Researcher: The target is a cytochrome c domain-containing protein from Planctomycetota.

Target sequence: MSISEGAEIDTKKLFKTHCLPCHGEDGKGTDLGQGLGTPDLTNAEWQKTKPDTRFVEQILNGSEKMFPFKDKLNMEEVQALVAYVRQFAQR

Starting minibinder sequence: GKEELKALEILLKFQAKNSKKFVKEYAKDFSDEEKDKVAEVFSKLFSLILEGKLDEYKDEIKKAVKNNPILSTAVDMIIWLNDKYAKLKKKQ

Modelled complex:
């Protein structure tokens, strides 16, 4: 196990820097995000319809509703963010 | 479509009017003075989208925020919204 590799990715900071403007700190969506049609990340039923690969693709390539992050985040960071996003639906 | 354009205009007008709320959530680690200055700049950027003038300033603004990841991400998102708005207007 390499603890240093896990410590190198501060996923909460990545979420705050890149995802919070639309999704909010609680994952329910900010005014900007809700105006763009951003989903409520705390919705467990909605999250169950989405495999991890769909979240990865959404973060990297974006959509009509979401800015693409492929030029700002690498795959390791994106995968960490997907795990972070899953935690909103586990509460 | 016409509905998408109208919805985006409403969103942009709301954000131009309420940039302090946006900055408070996004840049809460900034000092109150920095938050006020950033909110003023963001309000102007959203307004420039509506006026069709943001493209005149985007390279200069990107350079100004290049070394701040929080501001750089926010500016890139605002530019993305500008491109979306311009595209929808051309379809009309």
């Amino acid at each position: 196990m390499s603890i240093s590799e896990g410590a190198e990715i501060d996923t909460k900071k990545l979420f705050k820097t890149h995802c919070l403007p639309c999704h909010g700190e609680d994952g329910k969506g900010t005014d900007l995000g809700q105006g763009l049609g951003t989903p409520d990340l705390t919705n467990a039923e909605w999250q169950k319809t989405k495999p991890d690969t769909r979240f990865v693709e959404q973060i990297l390539n974006g959509s009509e509703k979401m800015f693409p992050f492929k030029d700002k985040l690498n795959m390791e960071e994106v995968q960490a963010l997907v795990a972070y996003v899953r935690q909103f639906a586990q509460r | 479509g016409k509905e998408e354009l109208k919805a985006l205009e409403i969103l942009l007008k709301f954000q131009a009017k309420n940039s302090k709320k946006f900055v408070k959530e996004y840049a809460k680690d900034f000092s109150d003075e920095e938050k006020d200055k950033v909110a003023e700049v963001f309000s102007k950027l959203f307004s420039l989208i509506l006026e069709g003038k943001l493209d005149e300033y985007k390279d200069e603004i990107k350079k100004a925020v290049k070394n701040n990841p929080i501001l750089s991400t926010a500016v890139d998102m605002i530019i993305w919204l500008n491109d979306k708005y311009a595209k929808l207007k051309k379809k009309q």

Modeller: Every structure and binding outcome discussed here is computed, not measured.

Researcher: The first trial makes L11F+T73D+W80F in the binder. Leu11 rests against the target's Leu32, Gly35 and Leu36, Thr73 hydrogen-bonds to its His18, and Trp80 lies along its Glu64 to Phe67 loop. How does predicted binding compare with the parent sequence, meaning the best design so far?

Modeller: It falls behind. No reliable binding arrangement emerges, and with these contacts altered together, the blame cannot be assigned.

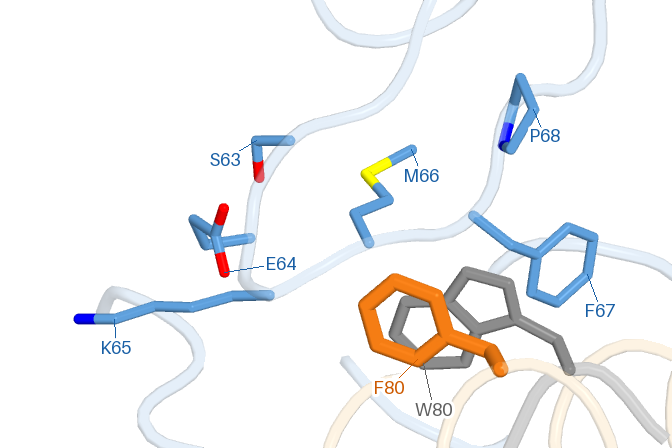
W80F beside the target's Ser63 to Pro68, with the old side chain gray, the new one orange and target residues blue. Only one of the repeated predictions is pictured each time, with dashes for its possible hydrogen bonds; the text counts only contacts that most of the models share.

Researcher: Next is A7R+E25L+M77Q. Ala7 has no lasting contact, the binder's Glu25 grazes the target's Leu20 and Thr30, and Met77 meets its Pro21 and Phe67. Would you anticipate weaker binding?

Modeller: No, better binding is predicted, and this becomes the parent sequence. Arg7 stays unengaged and Leu25 settles against the target's Thr30. Gln77 keeps Phe67 and hydrogen-bonds to the His18 backbone, though the binder's Tyr26 loses its bond to the target's Thr17. The amide anchor or the added nonpolar contact may help, but neither is isolated.

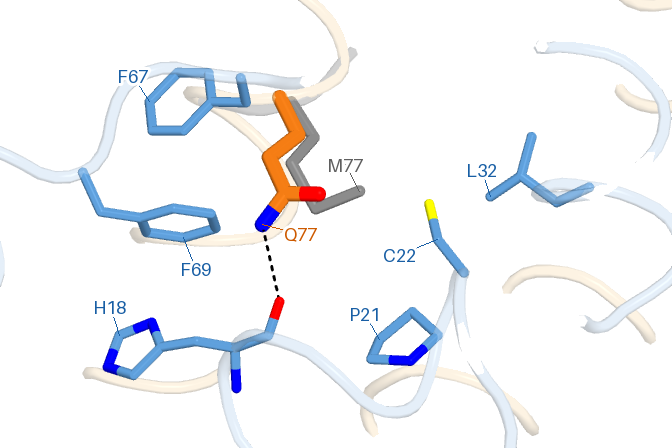
M77Q with the target's His18, Pro21 and Phe67.

Researcher: In A64M+W80F+K87R, only Trp80 starts with a steady contact, along the target's Glu64 loop. Could this weaken the interaction?

Modeller: Yes, it is predicted to, and the binder's placement becomes uncertain. The smaller ring at 80 is a suspect, though it has company here.

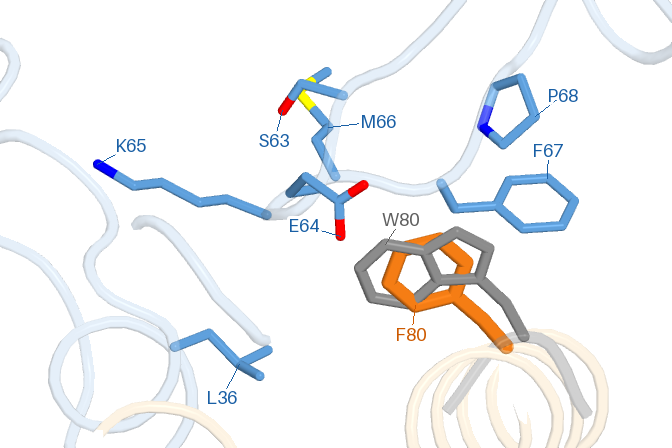
W80F near the target's Leu36 and Ser63 to Pro68.

Researcher: Would W80F alone, altering that same loop contact, help or hurt?

Modeller: It hurts badly in the prediction, leaving no dependable complex. Phenylalanine is still aromatic, but probably covers too little of the loop compared with tryptophan's double ring.

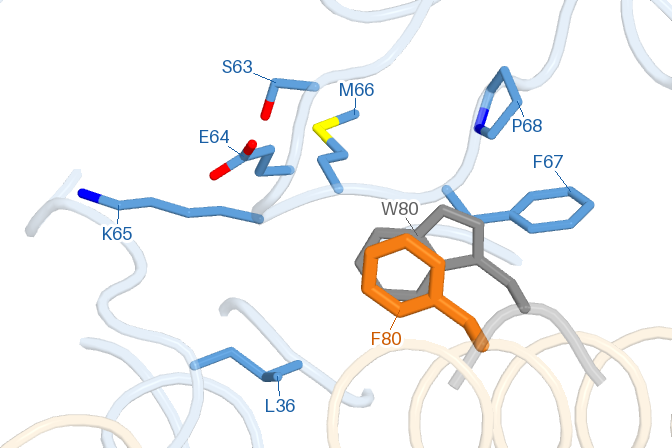
W80F alone, with the target's Leu36 and Ser63 to Pro68.

Researcher: Take L11F+K87R+K91E. Leu11 sits against the target's Leu32, Gly35 and Leu36, while neither lysine has a regular partner. What happens to binding?

Modeller: Predicted binding erodes. Phe11 keeps only Leu32, Arg87 and Glu91 find no partners, and the binder's Thr73 lets go of the target's Thr17 and His18. A rigid ring may fit this patch less well than leucine.

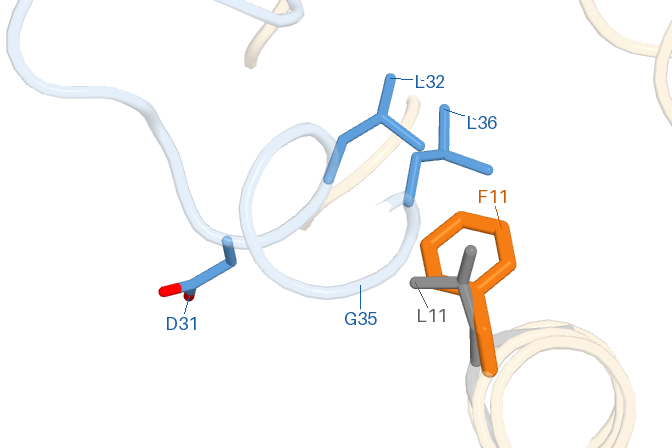
L11F with the target's Asp31, Leu32, Gly35 and Leu36.

Researcher: With L11F alone at that patch, is the effect on affinity positive, negative or null?

Modeller: The computed effect is strongly negative, with no trustworthy docking. Since glycine has no side chain, the binder lies close to the target helix at Gly35, perhaps too close for a ring. The contacts don't explain why the previous combination suffers less.

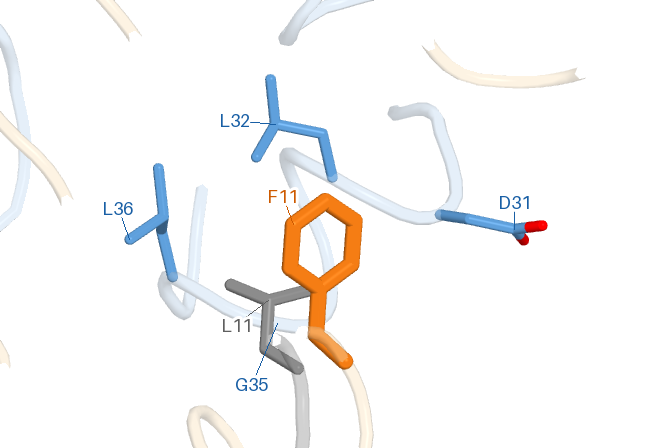
L11F alone, facing the target's Leu32, Gly35 and Leu36.

Researcher: Now K28R+K66E+K87R. Lys28 forms a salt bridge with the target's Glu25, and the binder's Lys66 and Lys87 have no lasting contacts. How does it stack up against the parent sequence?

Modeller: It comes out ahead in predicted binding and is carried forward. Arg28 lies against the target's Lys16 instead, while Glu66 and Arg87 show no steady contact. The binder's Trp80 gains the target's Leu36, but Thr73 loses Thr17 and His18. This mixed exchange doesn't clearly explain the gain or credit any one change.

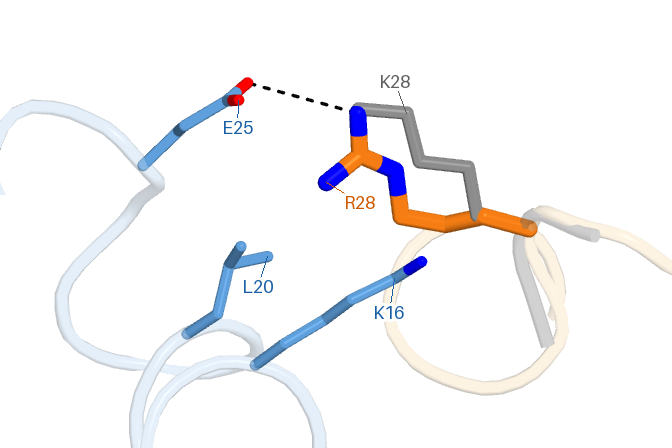
K28R among the target's Lys16, Leu20 and Glu25.

Researcher: A27N alters a binder loop residue with no regular target contact. Would you expect it to bind less well?

Modeller: No, it is expected to bind better, so it becomes the parent sequence. Asn27 makes no steady contact either. The binder's Phe14, Gln15 and Leu25 pick up the target's Asp31, Leu32 and Leu20 respectively, while Phe22 leaves Leu32 and Leu25 leaves Pro21 and Leu32. Asparagine often suits turns, so it may act indirectly by reshaping the loop.

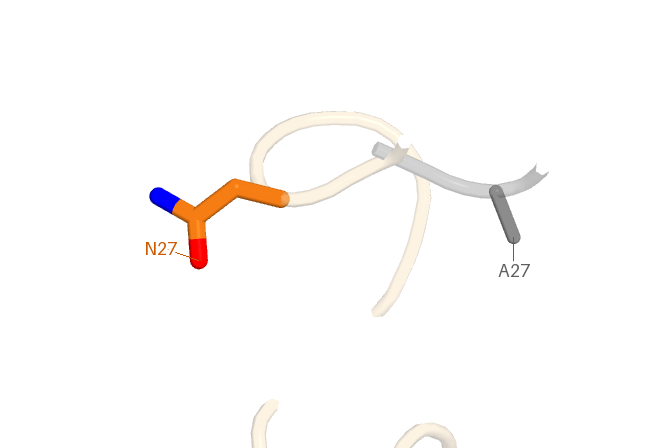
A27N, with the old binder laid onto the new pose and no target residue close enough to draw.

Researcher: L11F+Y26F+W80F involves Leu11 at the target's Leu32 patch and Trp80 on its Glu64 to Pro68 loop. Tyr26 hydrogen-bonds to the backbone of the target's Lys16 and Thr17 and also touches Leu20 and Pro21. Could binding weaken?

Modeller: Yes, sharply, according to the prediction, which finds no convincing arrangement. L11F and W80F have each been unfavorable alone, so the cost of removing Tyr26's hydroxyl is unresolved.

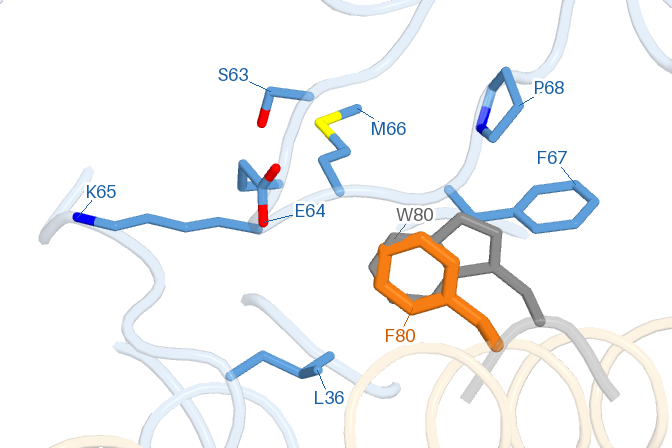
W80F alongside the target's Leu36 and Ser63 to Pro68.

Researcher: Consider I70V+D76Y+K84Y. Ile70 touches the target's Thr17, Asp76 meets its Phe67 and pairs with Lys72, and Lys84 binds its Glu64 through both charge and a backbone hydrogen bond. Help or hurt?

Modeller: It is predicted to hurt considerably. Val70 only skims Thr17. Tyr76 keeps Phe67 and hydrogen-bonds to Lys72, and Tyr84 leans on Glu64 and Lys65, but their salt bridges are gone. New contacts elsewhere, including binder Glu4 pairing with target Lys65, apparently fail to compensate. These charged target residues may prefer opposite charges to rings.

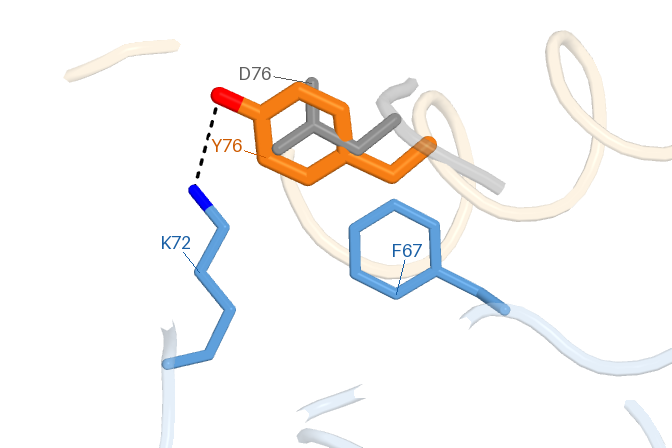
D76Y with the target's Phe67 and Lys72.

Researcher: In Y26F+I70K+T73D, Tyr26 starts out bonded to the target's Lys16 and Thr17 backbone, and Ile70 touches Thr17. Thr73 contacts Thr17 and Lys72 and hydrogen-bonds to His18. How does binding respond?

Modeller: Modelled binding erodes severely, and no position for the binder is credible. Removing a hydroxyl while adding charges that resist burial could disrupt the area around Thr17, but the individual effects are unknown.

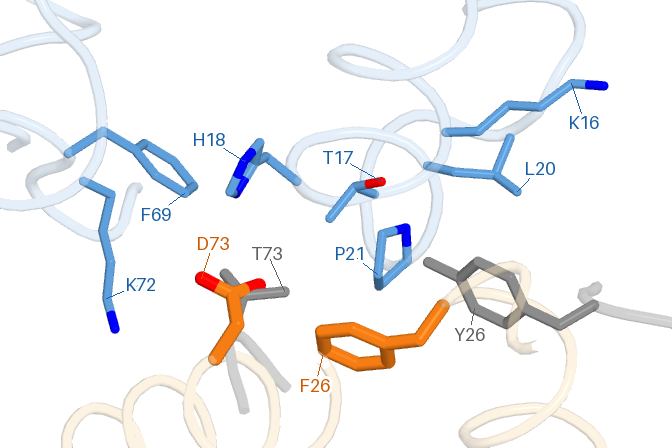
T73D and Y26F around the target's Lys16, Thr17, His18 and Lys72.

Researcher: What sign has the effect of F22G+D76W+L81H on affinity? Phe22 covers the target's Pro21, Asp76 engages its Phe67 and Lys72, and Leu81 meets its Leu36.

Modeller: Strongly negative, as predicted, and the complex is poorly defined. Glycine removes a ring and can loosen a helix, tryptophan cannot form the salt bridge, and histidine brings polarity to a greasy contact. Any could contribute.

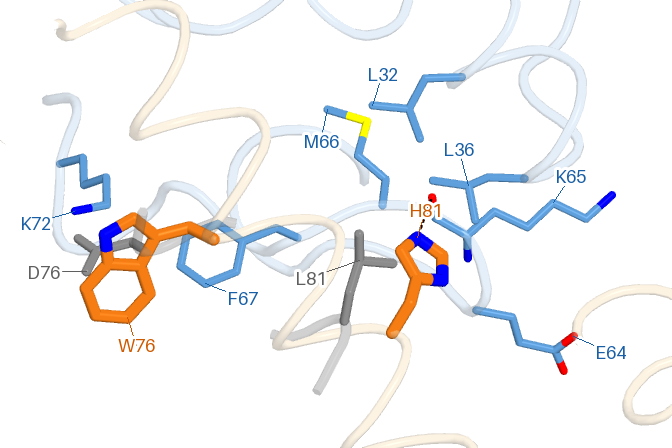
L81H and D76W near the target's Leu36, Phe67 and Lys72.

Researcher: W80F now goes into the current parent sequence, where Trp80 spans the target's Glu64 to Pro68. Where does it stand?

Modeller: Behind the parent sequence in predicted binding. This time the binder stays docked, with Phe80 covering Lys65 to Pro68 but missing Glu64. The binder's Tyr26 and Thr73 lose contacts with the target's Thr17, and Thr73 trades Lys72 for Phe69. Again, the smaller ring seems to cover too little.

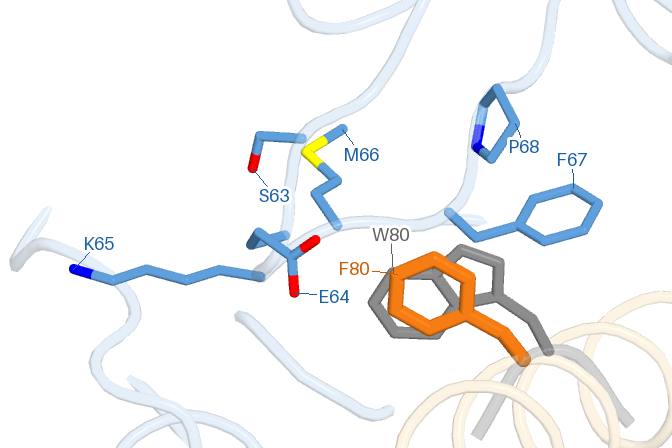
W80F against the target's Ser63 to Pro68 loop.

Researcher: Then F14L+Q77Y+R87W. Phe14 touches the target's Asp31, Gln77 bonds to its His18 backbone beside Phe67, and Arg87 by now pairs with its Glu64. Would you anticipate poorer binding?

Modeller: Yes, much poorer binding is anticipated, with no secure placement. Tyrosine may crowd the glutamine's site, tryptophan gives up a charge pair, and leucine offers less surface, though their shares cannot be separated.

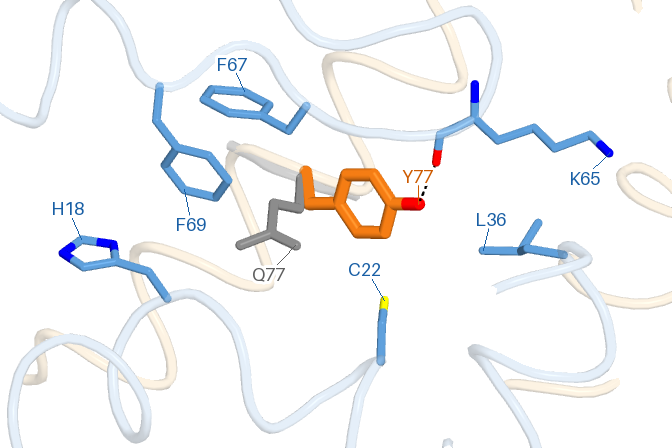
Q77Y near the target's His18, Cys22 and Phe67.

Researcher: Y26D replaces the residue that bonds to the target's Lys16 and Thr17 backbone and rests on Leu20 and Pro21. Could that weaken things?

Modeller: Yes, the predicted loss is large, and the binder finds no reliable seat. Aspartate is probably too short to reach those backbone groups and too polar for Leu20 and Pro21, even with the positive Lys16 nearby.

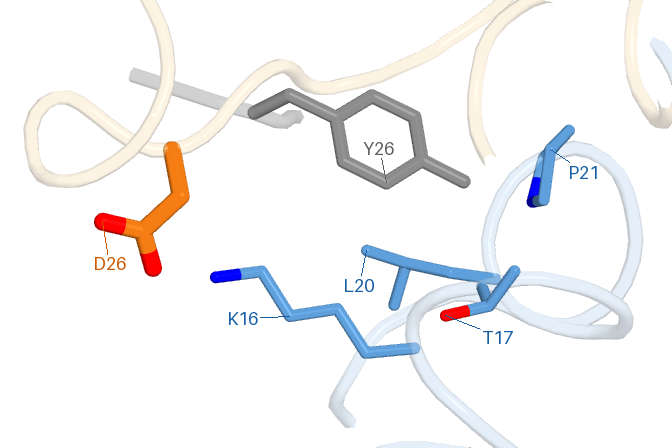
Y26D, with the variant laid onto the earlier design's pose, beside the target's Lys16, Thr17, Leu20 and Pro21.

Researcher: L11V+Q77M+W80Y alters the binder's contacts with the target's Leu32 patch, His18 backbone and Glu64 loop, respectively. Does it help or hurt?

Modeller: It hurts greatly in the model, and the docking is unresolved. Valine is shorter, restoring methionine removes the hydrogen-bonding amide, and tyrosine has only a single ring. Each is a plausible cause.

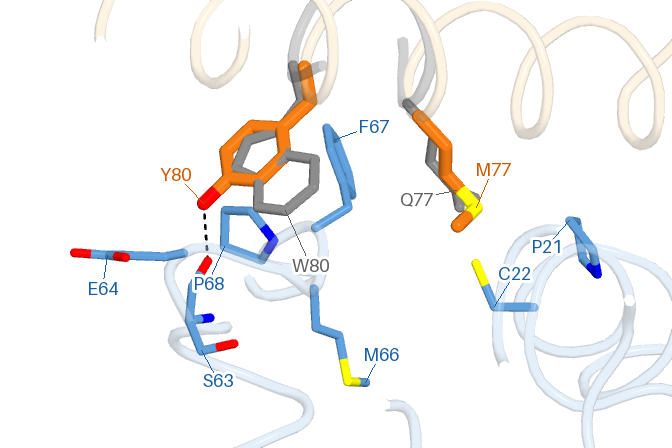
W80Y and Q77M with the target's Pro21, Cys22, Glu64 and Phe67.

Researcher: In F22S+P69S+R87K, Phe22 begins against the target's Pro21, Pro69 just brushes its Thr17, and Arg87 pairs with its Glu64. What becomes of binding?

Modeller: Predicted binding drops steeply, without a believable complex. Lysine keeps the positive charge, so I suspect the lost ring at 22 more, although losing proline could also alter the start of its helix.

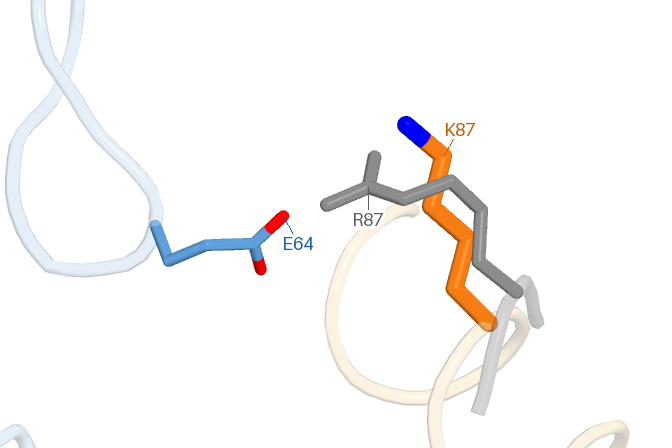
R87K beside the target's Glu64.

Researcher: For L11T+I70T+R87Y, the old partners on the target are the Leu32 patch, Thr17 and Glu64, in that order. Is the effect positive, negative or null?

Modeller: The computed effect is heavily negative. Thr11 keeps Leu32 and Gly35 but misses Leu36, Thr70 hardly reaches Thr17, and Tyr87 has no steady partner. The binder's Tyr26 also loses its backbone hydrogen bonds. Shorter side chains and the missing charge may together loosen the fit.

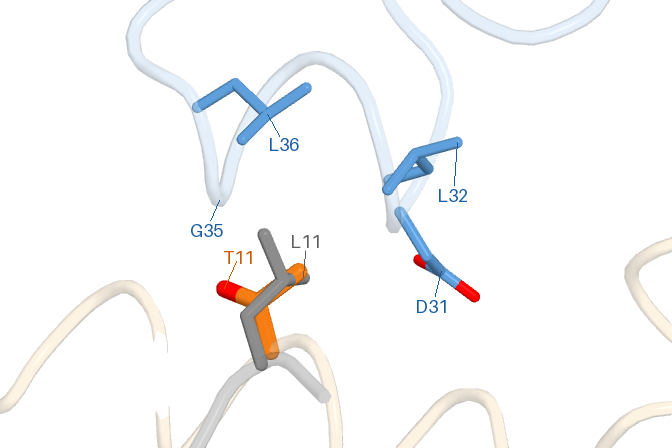
L11T with the target's Leu32, Gly35 and Leu36.

Researcher: Q15I changes a residue lying against the target's Leu32. How does it compare with the parent sequence?

Modeller: It is far behind in predicted binding. Ile15 makes only glancing contact with Leu32. The binder's Phe22 gains Leu32 and Leu25 shifts from the target's Leu20 to Pro21, while Tyr26 loses Lys16. Though greasier, isoleucine is shorter and branches near the backbone, which may spoil the fit.

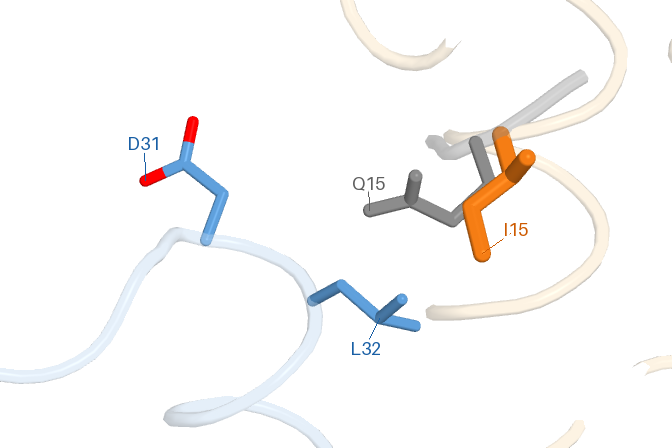
Q15I with the target's Asp31 and Leu32.

Researcher: Which design is best overall, and what does this target want?

Modeller: The best carries A7R+E25L+A27N+K28R+K66E+M77Q+K87R. It has a confidently modelled interface and is predicted to bind far better than the start.

Final sequence: GKEELKRLEILLKFQAKNSKKFVKLYNRDFSDEEKDKVAEVFSKLFSLILEGKLDEYKDEIKKAVENNPILSTAVDQIIWLNDKYARLKKKQ

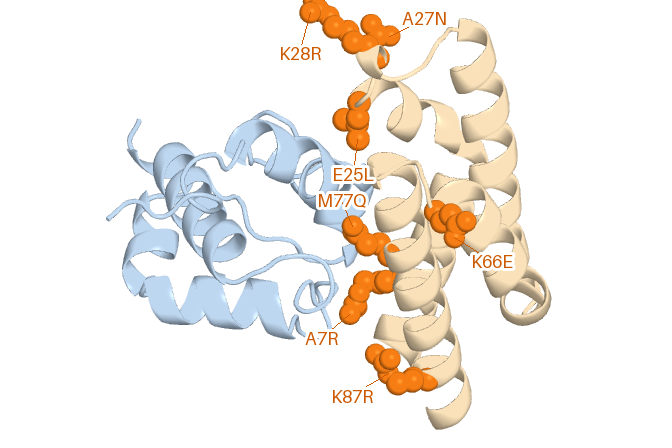
The final complex, with the target pale blue, the binder pale orange and side chains that differ from the start as orange spheres.

Modeller: The predictions favor tryptophan at binder position 80 for the target's Glu64 to Pro68 loop, leucine at 11 for its Leu32, Gly35 and Leu36, glutamine at 15 for Leu32, and tyrosine at 26 for the Lys16 to Pro21 region. Asparagine at 27 appears to help indirectly. Single changes support each of these.

Combined changes give weaker support for nonpolar Phe14, Phe22, Leu25, Ile70 and Leu81 on the binder, and for Thr73 and Gln77 as hydrogen-bonding partners of the target's His18. They also favor an acid at 76 facing the target's Lys72, and basic residues at 84 and 87 facing its Glu64.

The predictions argue against a smaller ring at 80, a ring at 11, aspartate at 26 and isoleucine at 15. More tentatively, they discourage shrinking the nonpolar contacts or trading salt bridges for aromatic bulk.